Student: The target is a DUF424 family protein from Archaea.

Target sequence: MVIVGDDMVAKVRVNMFPCENKTEIEVVSNSDGDFIITVVSSCAKAKKFIEGLNPLSLTDLSNKSESKIFKKFIESDMSANCLVLSGVLTAGWVEAGMIARSMAKKGVPLSIEFIE

Starting nanobody, numbered sequentially like the target: QVQLQESGGGLVQAGGSLRLSCAASGSISSMNFIGWYRQAPGKLRELVAAITSYGRIHYADSVKGRFTISRDNAKNTVYLQMNSLKAEDTAVYYCNAKLSNDDYFADYWGQGTQVTVSS

Predicted structure:
Amino acid sequence: MVIVGDDMVAKVRVNMFPCENKTEIEVVSNSDGDFIITVVSSCAKAKKFIEGLNPLSLTDLSNKSESKIFKKFIESDMSANCLVLSGVLTAGWVEAGMIARSMAKKGVPLSIEFIE
Amino acid sequence: QVQLQESGGGLVQAGGSLRLSCAASGSISSMNFIGWYRQAPGKLRELVAAITSYGRIHYADSVKGRFTISRDNAKNTVYLQMNSLKAEDTAVYYCNAKLSNDDYFADYWGQGTQVTVSS
């Protein structure tokens, strides 16, 4: 593994209960400063939501009101509480440098837990 | 804990220039993201310009070629040079900084500085 800079790929896995679908989201930047998403998912709705988002800009990751990520999520058949939206943003934030790659490398999940 | 304070706002005629400053109470060299946002009355806050930890600089399409973001790590200050100002640039301008490391994430905002562009 190259040790200079950010050689880890910004990749997250979204696990959903009760539907049990799994979605893996990877974001890489290109030389133009755009962000490119790839997805592997057991959920057709998640794949449809993510298809056609590329390329993303920093505005799409940072500015909720003008983000095509949020716009497409609102127009989609995705459940409003589906964590795939947060997965796209989180992987994008790692690639954009807004979340440290060292934090991502620890592998600690972001989660919502039902509690009594 | 980092505090951000914007300054340099004011009234300027269309076509004029202003330089905004964002002074940080801590080191900005460690920040993962530093950006300027603006919010006009009745509108949502929008990103204007940003510098990320990878050295990437981003501008909103509406300000490209007119605005320049820069930073001075020795002074812990981020600047927004605004040239060729238009009435549409009238807004409160906010500084934002994000710090992230192995175990910590924080998202800091300043209080804002008013920019008013008169015709």

Tutor: All structures and binding outcomes here are computed predictions, not laboratory measurements.

Student: What happens when the binder takes H58S in CDR2 and D102L in CDR3?

Tutor: Predicted binding is reduced. In the starting design, our template, His58 rests against target Leu58 and hydrogen-bonds to target Thr59, while Asp102 touches target Ser102. The edited binder cannot be placed reliably. Serine may be too short to replace histidine, but the two edits cannot be judged separately.

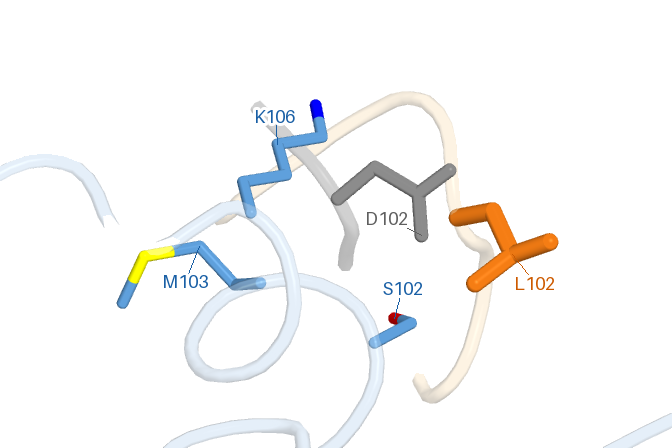
D102L near target Ser102, Met103 and Lys106, with the old side chain gray, the new one orange and target residues blue. Here and below, any dashes link polar atoms that lie close in one sampled model; the discussion ignores those that don't recur across predictions.

Student: What about D102V alone?

Tutor: It is predicted to be neutral, so the template stays. Valine keeps the contact with target Ser102, adds a backbone hydrogen bond to it and touches target Lys106. Binder Thr52 and Ser53 also gain contacts, without any net benefit. Apparently position 102 can do without a negative charge here.

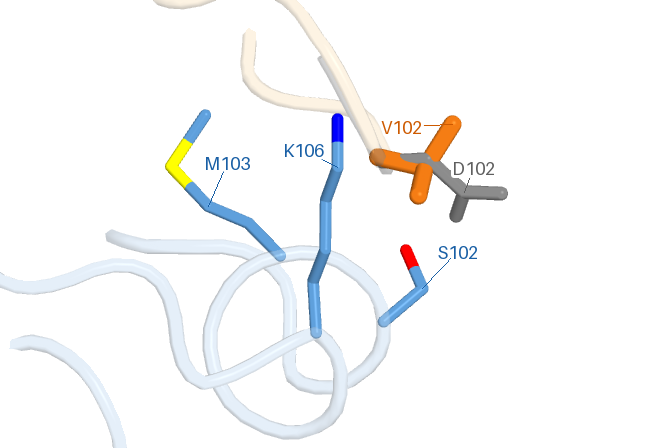
D102V beside target Ser102, Met103 and Lys106.

Student: And F33I in CDR1 together with H58L?

Tutor: That design is far inferior by the score. Binder Phe33 lies against target Leu58 and Met98, and binder His58 shares that leucine. With both rings replaced, no dependable pose emerges. Hydrophobic character alone may not be enough for this patch, though either edit could be responsible.

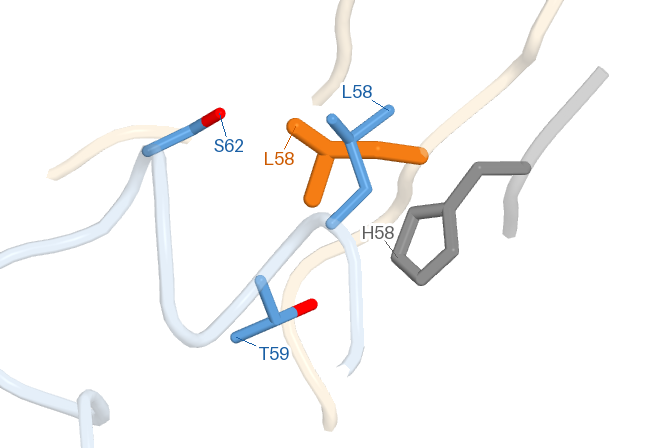
H58L with target Leu58, Thr59 and Ser62.

Student: How does F33P fare?

Tutor: Predicted binding is greatly reduced, and the binder's position becomes uncertain. Proline probably cannot span target Leu58 and Met98 as the phenyl ring does. It also restricts the backbone, which could distort CDR1.

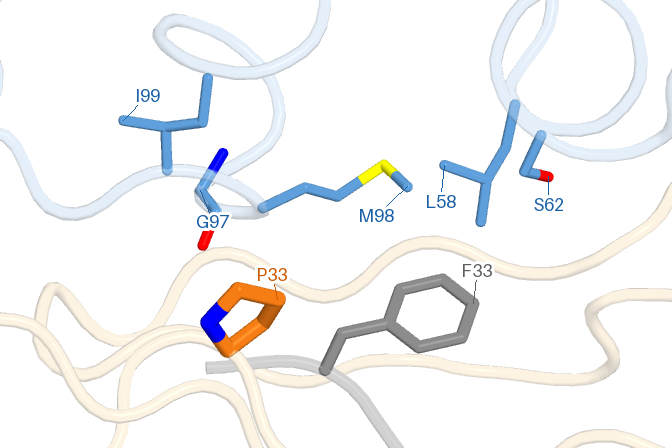
F33P among target Leu58, Ser62, Gly97, Met98 and Ile99.

Student: What do R56I in CDR2 and D103I in CDR3 do together?

Tutor: Predicted binding is improved, and this becomes the template. Like the arginine before it, binder Ile56 contacts target Phe35, a plausible partner for a compact hydrophobic side chain. Binder Ile103 gives up the aspartate's salt bridge to target Lys106 and only grazes that residue and target Met103. However, binder Asp102 takes over the bridge, and binder Phe33 gains contact with target Ser62. Neither edit can be credited alone.

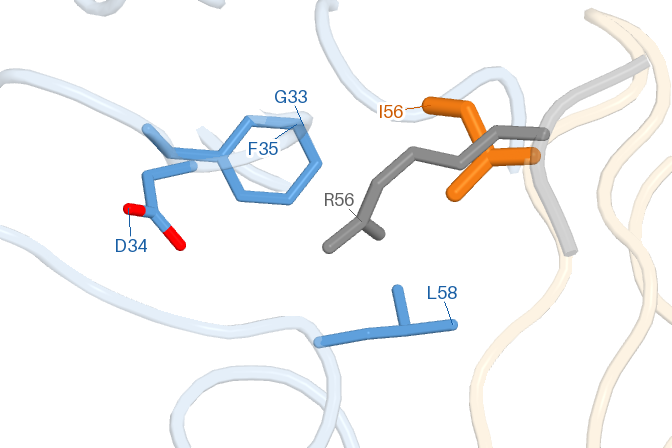
R56I near target Gly33, Asp34, Phe35 and Leu58.

Student: What is the outcome of F33W?

Tutor: The edit is predicted to be strongly deleterious. Binder Phe33 now fits against target Leu58, Ser62 and Met98, whereas tryptophan yields no trustworthy arrangement. Since a larger ring fares badly, as proline does, I infer that the site demands a particular size and shape.

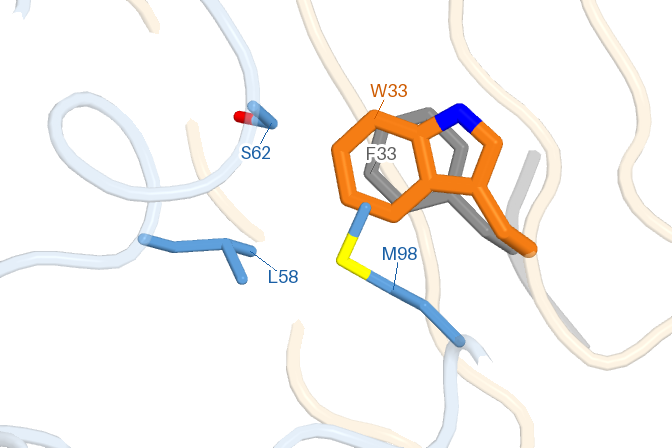
F33W with target Leu58, Ser62 and Met98.

Student: And next door, N32F?

Tutor: Predicted binding is sharply reduced. Binder Asn32 hydrogen-bonds to the backbone of target Gly97 and leans on target Met98. Phenylalanine's side chain cannot make that bond and needs more room, which may be why the complex is no longer well defined.

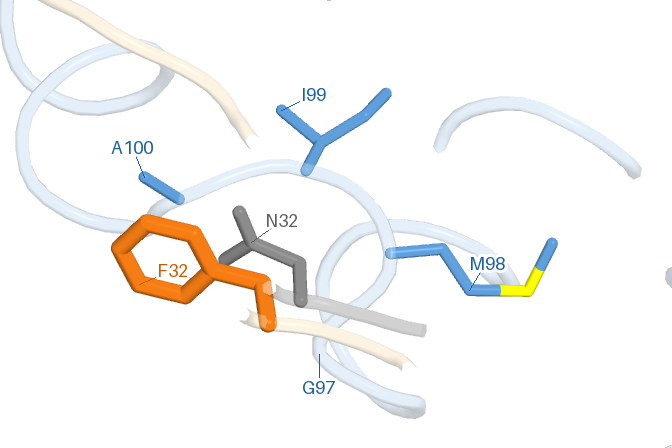
N32F beside target Gly97, Met98, Ile99 and Ala100.

Student: What comes of D102E?

Tutor: This design is superior by the score and becomes the template. Glutamate keeps aspartate's backbone hydrogen bond to target Ser102 and its contacts with target Ser102 and Lys106, but loses the salt bridge. In the binder's framework, Arg45 and Leu47 gain backbone hydrogen bonds to target Asn63 and Glu66, respectively. The binder may seat itself a little differently, but the local contacts do not explain the gain.

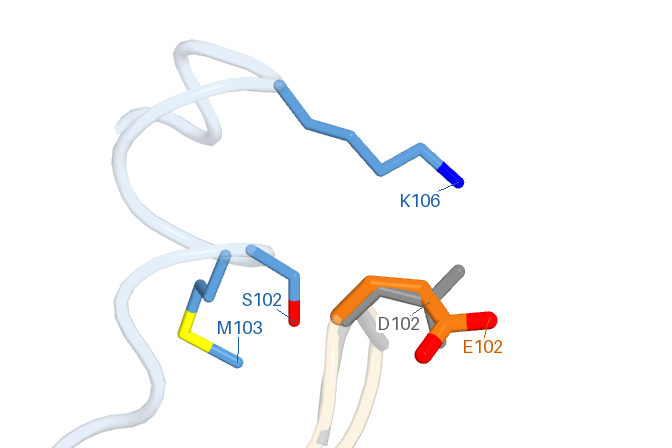
D102E with target Ser102, Met103 and Lys106.

Student: Suppose N32E is combined with E102D?

Tutor: The pair is predicted to be highly deleterious, leaving no credible pose. In the template, binder Asn32 bonds to the backbone of target Gly97, and binder Glu102 engages target Ser102. Aspartate at 102 is compatible with a defined interface in earlier designs, so suspicion falls on Glu32, although this pair does not isolate it.

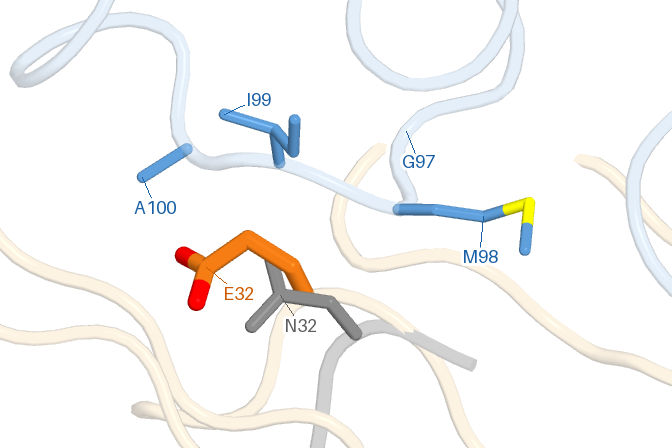
N32E near target Gly97, Met98, Ile99 and Ala100.

Student: What about T52S in CDR2?

Tutor: Predicted binding is greatly reduced. Binder Thr52 touches target Leu58 and hydrogen-bonds to the backbone of target Ala96. Serine retains a hydroxyl, yet the binder finds no reliable placement. Threonine's methyl group probably supplies packing or holds the hydroxyl in the right orientation.

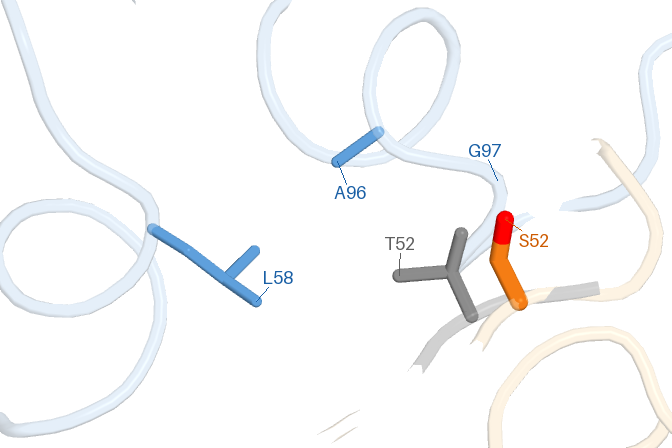
T52S with target Leu58, Ala96 and Gly97.

Student: How does D107G in CDR3 turn out?

Tutor: It is far inferior by the score, with the pose left uncertain. Binder Asp107 only brushes target Trp93, so its contacts hardly account for this. Glycine may loosen the base of CDR3 and unsettle the loop.

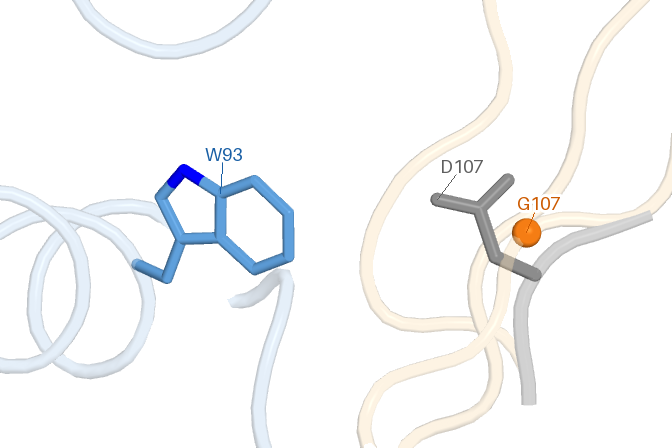
D107G near target Trp93, with the variant laid onto the earlier design's pose.

Student: And N32E by itself?

Tutor: Predicted binding is again much reduced, with no settled pose, so this edit is sufficient without E102D. Asparagine's amide can donate a hydrogen bond to the backbone of target Gly97. Glutamate's carboxylate cannot, and it would bring a charge beside target Met98. Together with N32F, this suggests a need for a small, neutral hydrogen-bonding group.

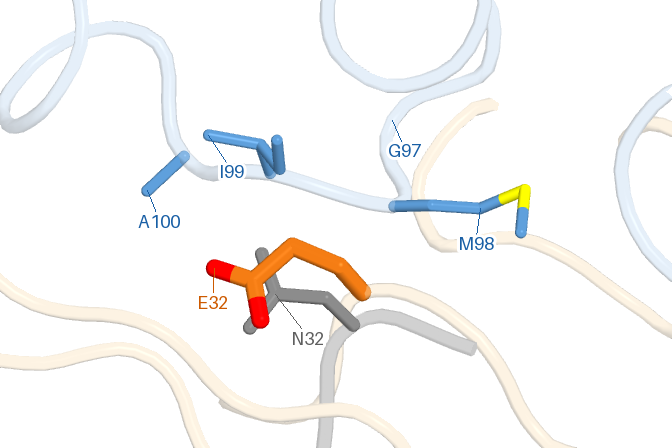
N32E alongside target Gly97, Met98, Ile99 and Ala100.

Student: What does Y54R in CDR2 do?

Tutor: It is predicted to be beneficial and is carried into the template. Tyrosine lies along target Glu95, Ala96, Gly97 and Arg101, hydrogen-bonding to that arginine. Binder Arg54 keeps the contacts with the first three and adds both a salt bridge to target Glu95 and a hydrogen bond to its backbone. These seem to outweigh the lost bond to target Arg101, the like charge now near it, and binder Glu102's lost contact with target Lys106.

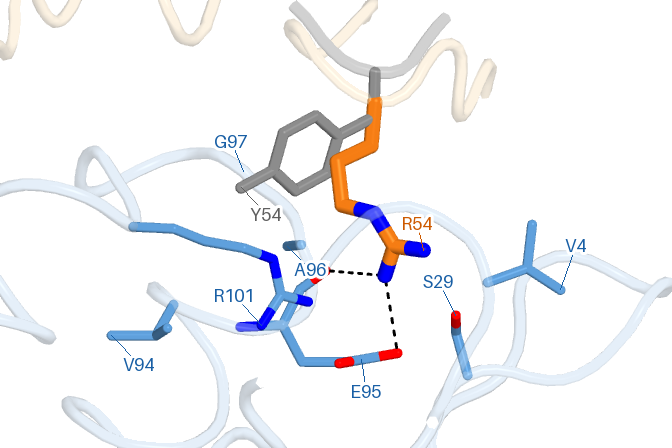
Y54R with target Glu95, Ala96, Gly97 and Arg101.

Student: What follows from S100E in CDR3?

Tutor: Predicted binding is heavily reduced. Binder Ser100 nestles against target Ile99 and Ala100 and hydrogen-bonds to the alanine's backbone. Glutamate still touches the alanine but bonds to target Ser102 instead and leaves the isoleucine. Binder Asn32 and Leu47 also lose hydrogen bonds, and binder Phe33 loses target Leu58. The longer side chain appears to disturb the fit well beyond its own site.

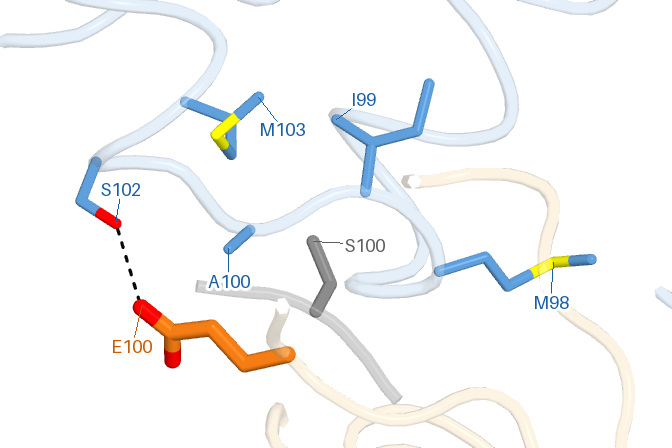
S100E among target Met98, Ile99, Ala100, Ser102 and Met103.

Student: How about F33I with F105W in CDR3?

Tutor: This design is markedly inferior by the score and has no convincing pose. Binder Phe33 covers target Leu58, Ser62 and Met98, while binder Phe105 rests on target Trp93 and Ile99. The result fits the other replacements of Phe33, so it cannot tell us whether tryptophan is tolerated at 105.

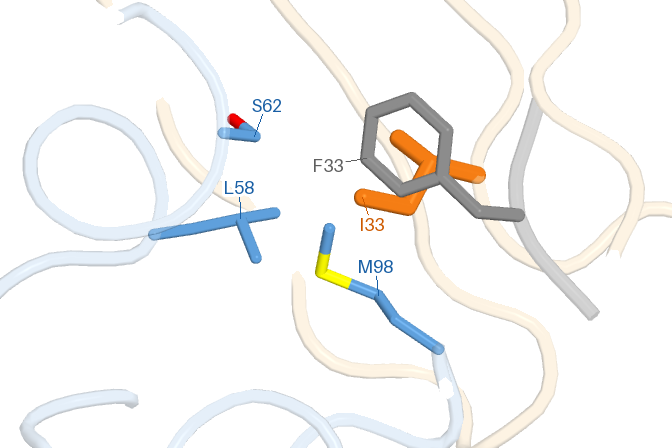
F33I with target Leu58, Ser62 and Met98.

Student: What is the effect of E102H?

Tutor: It is predicted to be strongly deleterious. Binder Glu102 touches target Ser102 and makes a backbone hydrogen bond with it. Histidine loses both and meets target Lys106 instead, while binder Ser100 no longer packs against target Ala100. Given that valine is tolerated earlier, the ring's shape is a likelier cause than the missing charge.

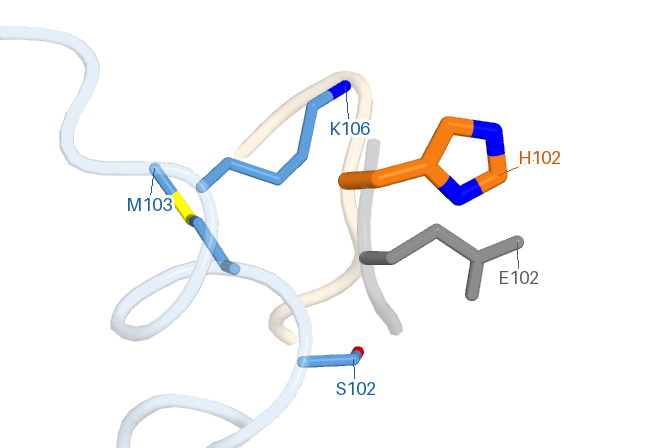
E102H near target Ser102, Met103 and Lys106.

Student: And I34L in CDR1?

Tutor: Predicted binding is essentially unchanged, and the template stays. Neither side chain makes lasting contact with the target. Binder Ser100 and Glu102 rearrange their contacts around target Ala100, Ser102 and Met103, with gains and losses that seem to cancel.

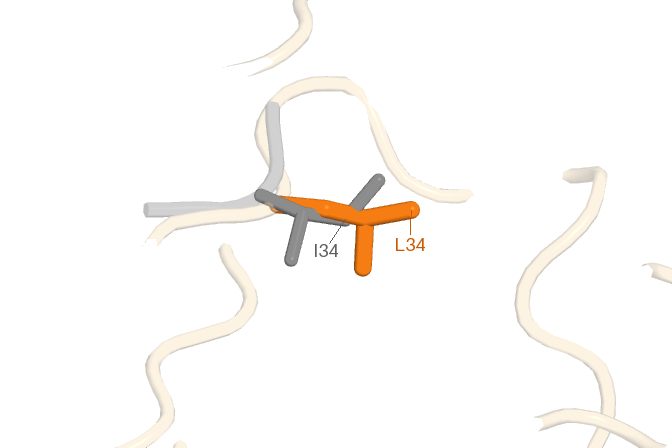
I34L, with no target residue close enough to be drawn.

Student: What does H58L do on its own?

Tutor: Predicted binding is greatly reduced. Leucine touches target Leu58 and Thr59 but cannot make histidine's hydrogen bond to the threonine. Binder Leu47 and Glu102 gain contacts, yet binder Phe33 loses target Leu58, and binder Tyr37 and Arg45 lose their contacts with target Asn63. Histidine probably helps position this side of the interface by combining packing with a directional bond.

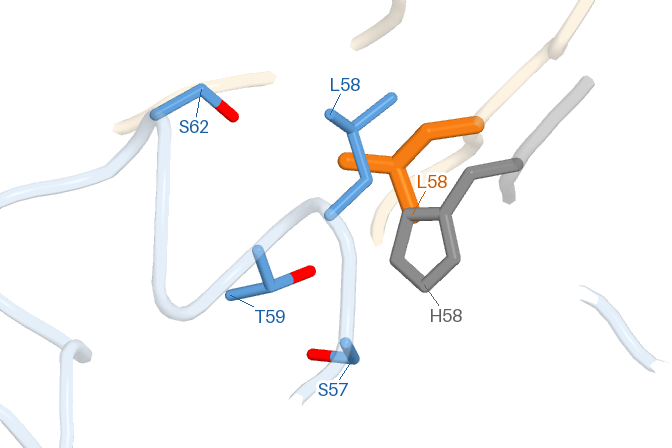
H58L with target Ser57, Leu58, Thr59 and Ser62.

Student: Which design is best overall?

Tutor: The template carrying Y54R, R56I, D102E and D103I. Its predicted binding is greatly improved over the start, and its interface is modelled with confidence.

Final sequence: QVQLQESGGGLVQAGGSLRLSCAASGSISSMNFIGWYRQAPGKLRELVAAITSRGIIHYADSVKGRFTISRDNAKNTVYLQMNSLKAEDTAVYYCNAKLSNEIYFADYWGQGTQVTVSS

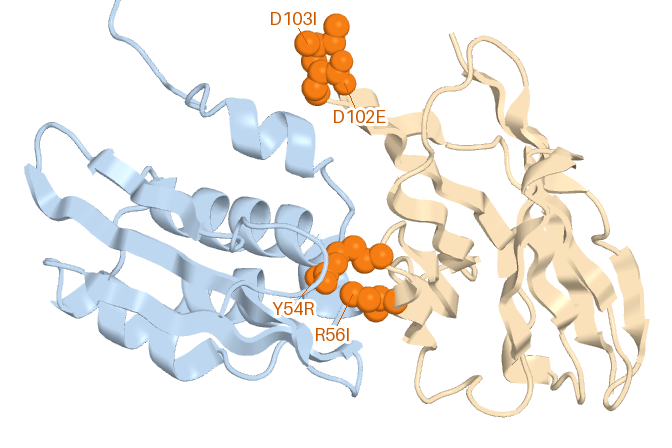
The final complex, with the target pale blue, the binder pale orange and side chains that differ from the start as orange spheres.

Student: So what does this target want from a binder?

Tutor: The predictions favor a close fit to target Leu58 and the stretch from Glu95 to Ser102. On the binder, that means Phe33 against target Leu58 and Met98, and His58 for packing plus a hydrogen bond to target Thr59. Small polar side chains, Asn32, Thr52 and Ser100, suit the target's backbone at Gly97, Ala96 and Ala100, respectively.

They also favor arginine at binder position 54, facing target Glu95, and glutamate at 102, beside target Ser102. Isoleucines at 56, against target Phe35, and 103 are supported only as a pair. Binder Lys98 and Phe105 cover target Trp93, and the framework bonds to target Ser62, Asn63, Ser65 and Glu66, though no design isolates those binder residues.

The predictions argue against bulky or acidic replacements at binder position 32, glutamate at 100, reshaping Phe33, trimming Thr52, removing the hydrogen bond at 58, and placing histidine at 102 or glycine at 107.